# Reshaping a minibinder against L-rhamnose mutarotase

The target is L-rhamnose mutarotase from Corynebacterium: MPNSTPNSFTHLVESAHSEQNSRQCFQLHVKPECIDEYVRAHQNVWPEMLNALTECGWRNYSLFLREEDGLVIGYFEADDVEEARRLMGQHPVNAKWQKEMAQYFVPGSPETPLPQYFRLT

The starting binder has 91 residues: DNNSNGEKFDIEDEDKILEFVKEMFKKGAEYIYLILVDKETGEEFILTIFIEKDGLEVYIFSDDDDEDDEFIEELLEYFSEKLQEILKKLQ

In silico complex, binder last:
């Protein structure tokens, strides 16, 4: 992964579609053997965690899963994605939720944003 | 020594914590949550690390609402300084 200057792909995406401030797509991996439990956890999300999402400005938040390898794609909208992420990062209920979910994640697999390169308007 | 403990780190093993986060930065992680354990008390903490345009945001949360705020502040100050140094060197 480049870690000093934006590469040509980053510049290409920014010049074509730079409307990333109100939408974010991100990815992470759950252990394939834990997929059923991970999905069940999201059928019983704590009411206080649902409130935290709303308080932090997260809207239209959806999680998609590829069963074959545990890839999870998340998508949400906000007035300002960076601010919404900051508010969530400092929210103690989110911290407790992430601790509860940690058992399901592939160790050392990062949670990373994916850039938008096309949007039909 | 395996994943049966869900990636929990001994809070006193600072070098292992920092090396793990450094590896996650190298992989492009922007949102990192670590569970830290104080082996003497059994208390758990959540270290939260977010990469922003202007640097890092670091937070520490305790399972126990009665946890000493001074201890939390010391941990936060330490990890904030060290992780900023690590990120700066990787840039």

The binder's strands lie across a helical stretch of the target, from E82 to K99, while its first helix meets the target loop around G108 and P110. All structures and binding effects here are predicted, not measured. Each round mutates the reference, meaning the best design so far.

## The strands and the N-terminal tail

Q: What does Y31D/I46V/Y59N do? Y31 hydrogen-bonds to target Q24 and touches R85, E111 and P113. I46 meets target A95 and K99, and Y59 covers target G89 and Q90.

A: The modelled interface improves, and this becomes the reference. D31 forms a salt bridge with target R85, V46 keeps the same partners, and N59 only grazes its own. The charge pair may outweigh repulsion from nearby target E111, though no mutation is tested alone.

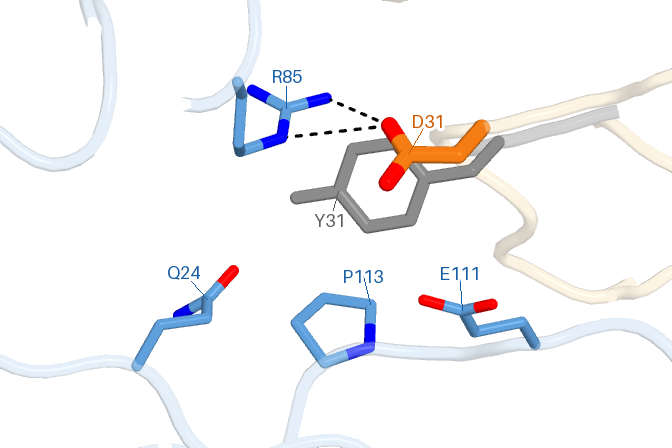
Y31D, with the old side chain gray, the new one orange, and target Q24, R85, E111 and P113 blue. These views use one predicted model apiece and draw its polar contacts as dashes; a bond that most other predictions lack is treated as absent in the text.

Q: How about N5L/I35Y/F50S? N5 hydrogen-bonds to target K31, I35 touches target K99, and F50 rests on target G89.

A: This is a predicted loss. L5 moves to target Q103, Y35 stays on K99, and S50 scarcely reaches target R85. Losing the tail's hydrogen bond or the nonpolar contact at 50 could be responsible.

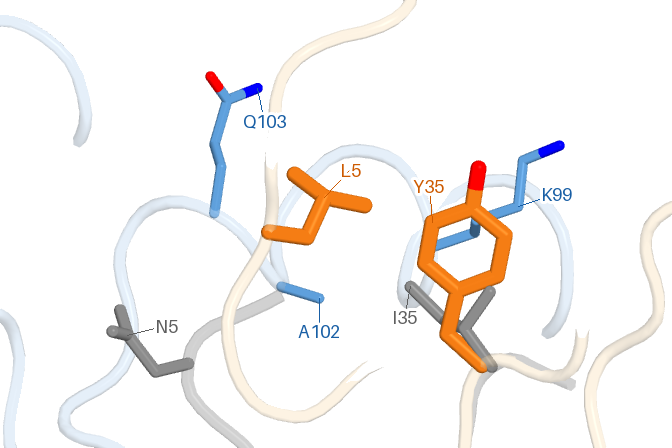
N5L and I35Y near target K99, A102 and Q103, with the old binder overlaid on the new pose.

Q: What follows from D1I/M24Y/E44W? D1 has no steady partner, M24 lies against target G108 and P110, and E44 salt-bridges target K99.

A: The design is a poorer predicted binder. I1 reaches target W97 and Q98, and Y24 hydrogen-bonds to the G108 backbone. However, target K99 loses its salt bridges to both E44 and D63 of the binder, a plausible cost.

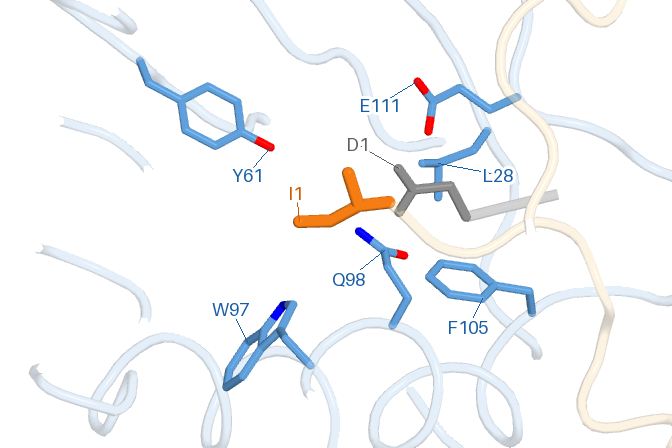
D1I with target residues including W97 and Q98.

Q: And D1I/E30D/K53H? D1 lacks a stable contact, E30 touches target P113, and the backbones of E30 and K53 bond to target R85 and E82, respectively.

A: The model makes this less likely to bind. I1 finds target W58, H53 keeps its bond, and D30 salt-bridges R85. That bridge may not repay the backbone bonds to R85 lost at binder positions 30 and 51.

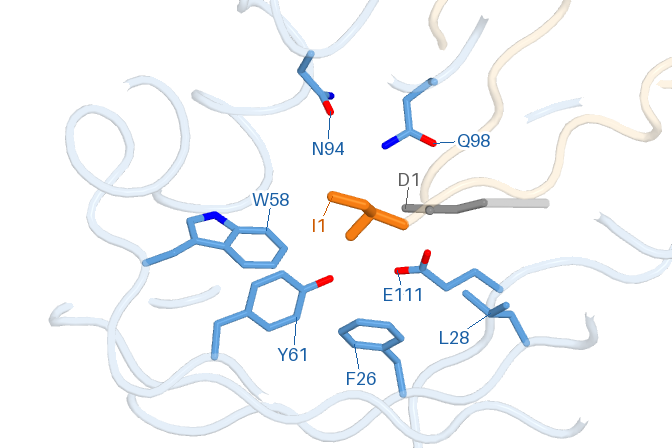
D1I near target W58 and Q98, with the old binder overlaid on the new pose.

## The target loop and neighbouring helices

Q: How does N3G/K27T/E57N fare? N3 grazes target P107, K27 bonds to the target's G108 backbone and lies along P110, and E57 bonds to target Q90.

A: The modelled interface deteriorates. G3 has no steady contact, and T27 and N57 keep only faint ones. Both shorter side chains seem unable to span the former hydrogen bonds.

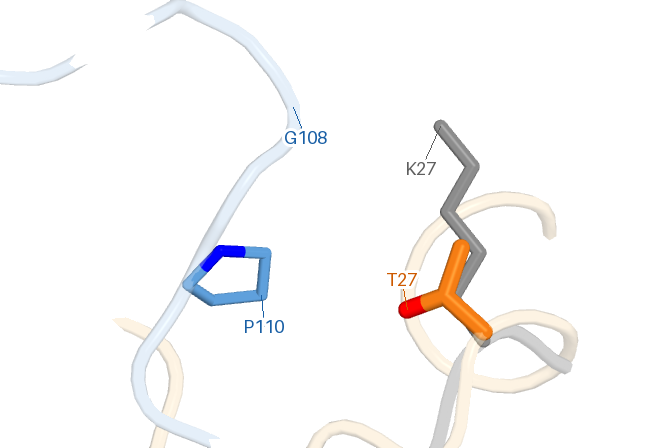
K27T beside target G108 and P110.

Q: What about D1S/E30D/Y33M? D1 is unengaged, E30 meets target R85 and P113, and Y33 hydrogen-bonds to target N94 while touching Q98.

A: The predicted loss is large. S1 skims the target loop, D30 pairs with R85, and M33 keeps only Q98. The binder shifts and its M24 leaves target G108, so the damage may extend beyond the mutated sites.

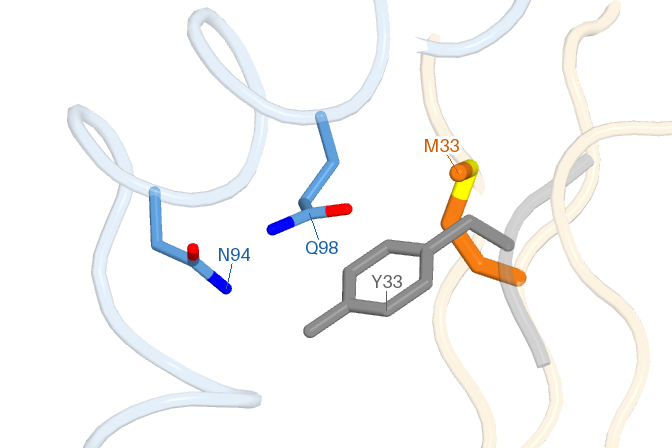
Y33M beside target N94 and Q98.

## The surface around target R85

Q: What does V46L/E52D change? V46 touches target A95 and K99, while E52 rests on target R86, near the like-charged E82.

A: This is expected to be a weaker binder. L46 keeps the same partners, while D52 leaves R86 and touches E82. Pressing two acids together may hurt, as may the extra bulk at 46.

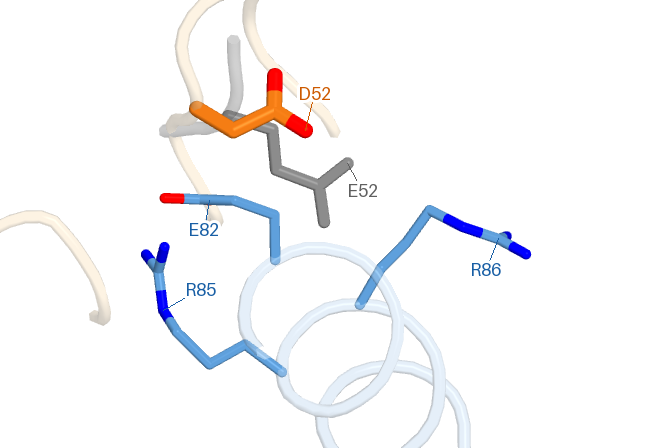
E52D with target E82, R85 and R86.

Q: How about Y33L/F50V? Y33 bonds to target N94 and touches Q98, and F50 sits on target G89.

A: A predicted gain makes this the new reference. L33 keeps Q98 without the N94 bond, and V50 settles against target R85. Smaller nonpolar side chains may seat the strands better, though the two mutations cannot be separated.

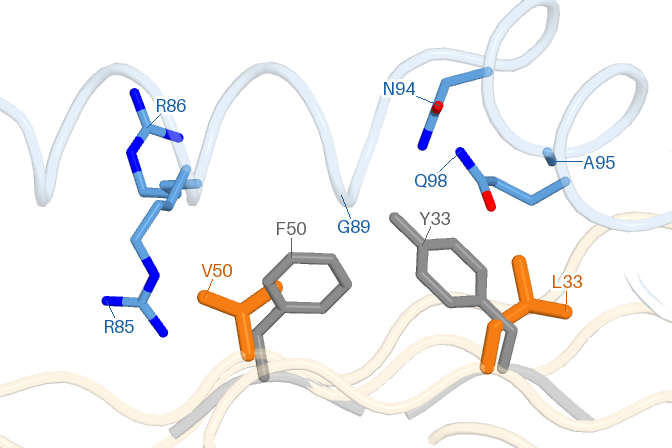
Y33L and F50V with target R85, G89, N94 and Q98.

Q: What comes of N2G/N5S/V50Y? N2 has no steady partner, N5 brushes target Q103, and V50 touches target R85.

A: The design is far less likely to bind, by the model. Y50 hydrogen-bonds to target E82, G2 bonds to target Q98, and S5 skims the target loop. Yet the pose shifts and binder I51 loses its backbone bond to R85, perhaps displaced by the ring.

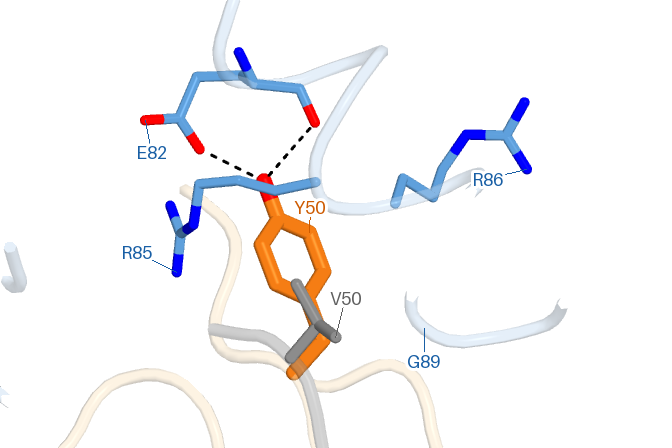
V50Y with target E82, R85, R86 and G89.

Q: And N2G/N5S/E57D? N2 is unengaged, N5 grazes target Q103, and E57 leans on target R86.

A: Predicted binding is about unchanged, and the reference stays. In a shifted pose, G2 bonds to target Q98, S5 has no steady contact, and D57 adds a bond to target Q90. The shared tail mutations point to V50Y as the previous round's likely problem.

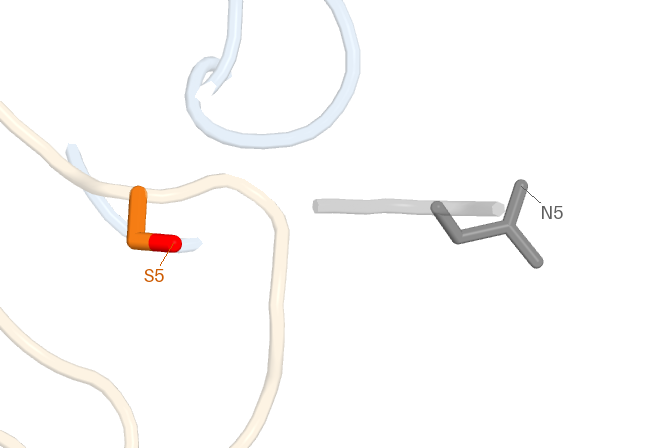
N5S, with the old binder overlaid on the new pose and no target residue close enough to draw.

Q: What does D1G/E57D do? D1 has no lasting contact, and E57 touches target R86.

A: The modelled interface holds level, leaving the reference in place. G1 makes only glancing contacts, and D57 again keeps R86 and bonds to target Q90. Either acid seems acceptable at 57.

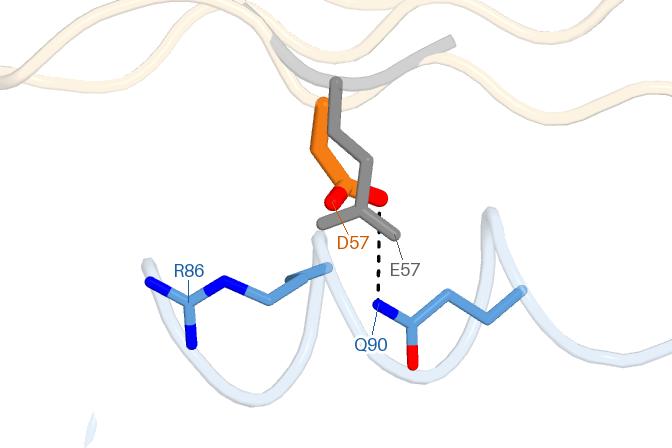
E57D beside target R86 and Q90.

Q: How does N5S/L33Y/V50Y fare? The old residues meet target Q103 (lightly), Q98 and R85, respectively.

A: It is a poorer predicted binder. S5 grazes target P107, Y33 regains target N94, and Y50 bonds to target E82. The added hydrogen bonds apparently do not pay for accommodating the rings.

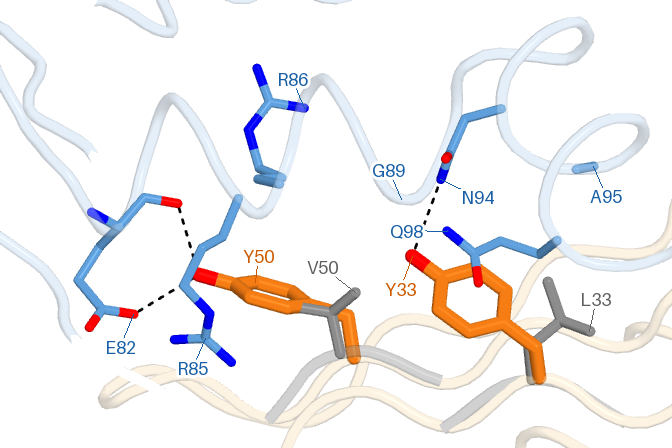
V50Y and L33Y with target E82, R85, N94 and Q98.

Q: What about A29V/D31K/K53R? A29 touches target P110, D31 salt-bridges target R85, and K53's backbone bonds to target E82.

A: The predicted loss is large. No reliable pose emerges, so new contacts cannot be read. Putting a positive lysine beside R85 is a likely cause, although crowding at 29 could contribute.

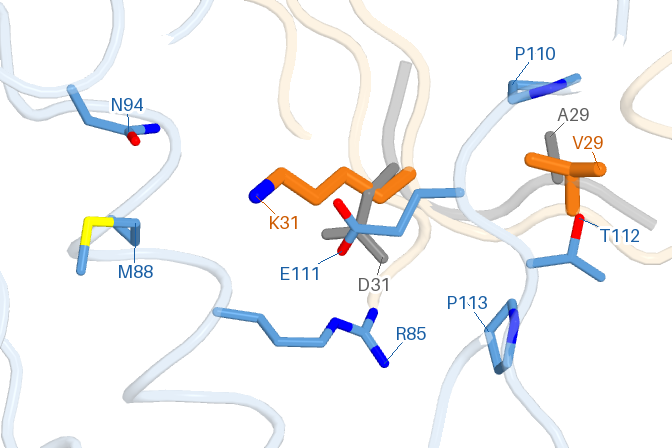
D31K and A29V with target R85, P110 and E111.

## The edges of the site

Q: What follows from N5L/M24N/K53R? N5 brushes target Q103, M24 covers target G108 and P110, and K53 bonds through its backbone to target E82.

A: Predicted binding hardly moves, so the reference stands. L5 still brushes Q103, N24 keeps only P110, and R53 salt-bridges E82. These effects may cancel, or each may be small.

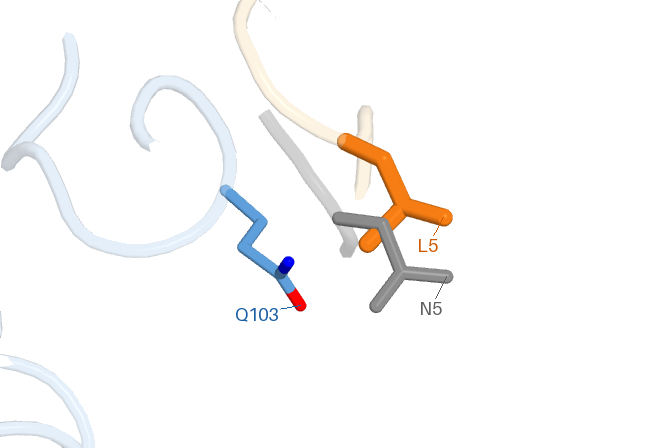
N5L beside target Q103.

Q: And G6A/V50F/F61H? G6 lightly touches target A102 and its surroundings, V50 meets target R85, and F61 spreads over target Q90, H91, P92 and A95.

A: This is expected to be a much weaker binder. A6 rests on A102, F50 adds target E82 and R86, and H61 bonds to the Q90 backbone but loses H91. The pose shifts and binder I51 again loses its R85 bond. Bulk at 50 and polarity at 61 are both suspects.

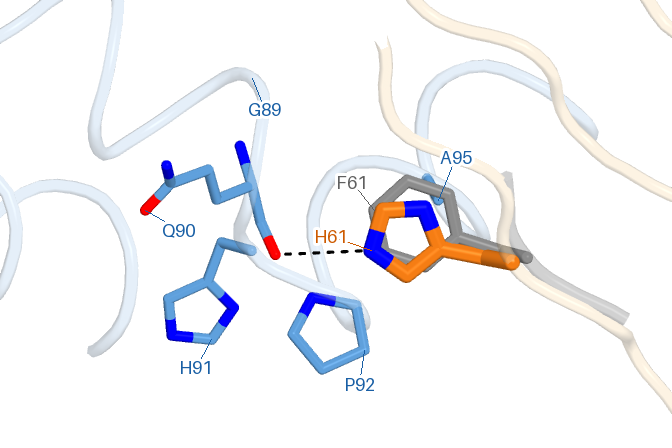
F61H with target Q90, H91, P92 and A95.

Q: What does E52S/E77S change? E52 lies against the like-charged target E82, while E77, in the binder's second helix, has no steady target contact.

A: There is no clear predicted gain or loss, and the reference is kept. The pose shifts, with S52 still touching E82 and S77 unengaged. The contacts do not explain why removing the repulsion brings no benefit.

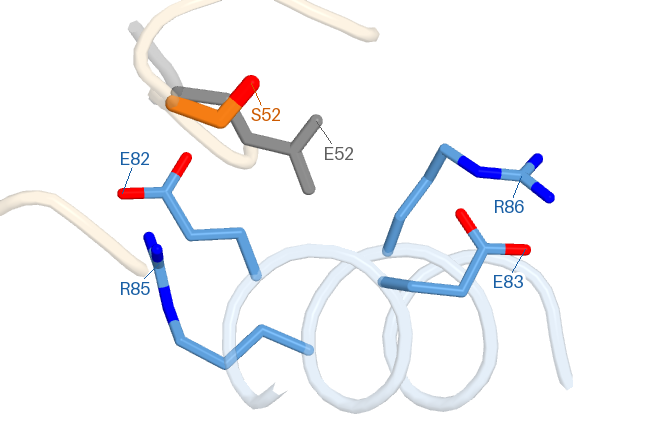
E52S with target E82, E83, R85 and R86.

## The whole interface

The best design carries Y31D/Y33L/I46V/F50V/Y59N and is a far better predicted binder than the start, with a confidently modelled interface: DNNSNGEKFDIEDEDKILEFVKEMFKKGAEDILLILVDKETGEEFVLTIVIEKDGLEVNIFSDDDDEDDEFIEELLEYFSEKLQEILKKLQ

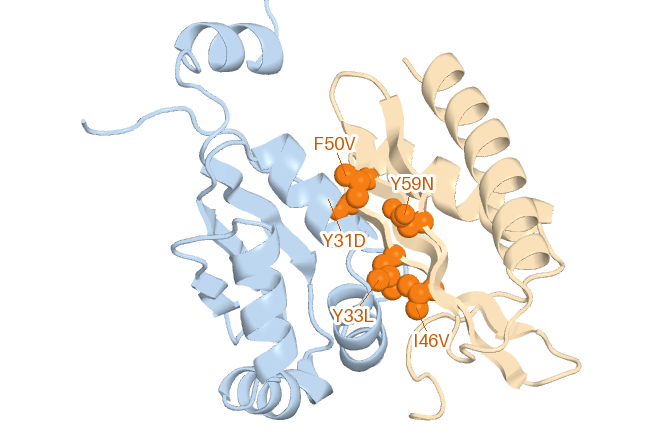
The final complex, with the target pale blue, the binder pale orange, and side chains that differ from the start as orange spheres.

The predictions favor a binder organized around target R85, with an acid at binder position 31, a compact nonpolar side chain at 50, and backbone hydrogen bonds from 30 and 51. They favor leucine at 33, against target Q98, together with valine at 50.

The preferred design also keeps acids at 44 and 63 for target K99, nonpolar residues at 35 and 46 beside it, a long lysine at 27 reaching target G108, and phenylalanine at 61 over target P92. Support for these is less direct, since none is changed alone.

The predictions argue against rings at 50, a positive charge at 31, and stripping target K99 of its acidic partners. Extra tail contacts bring no predicted gain in these rounds, and new hydrogen bonds appear to be a poor trade when they disturb the backbone's hold on target R85.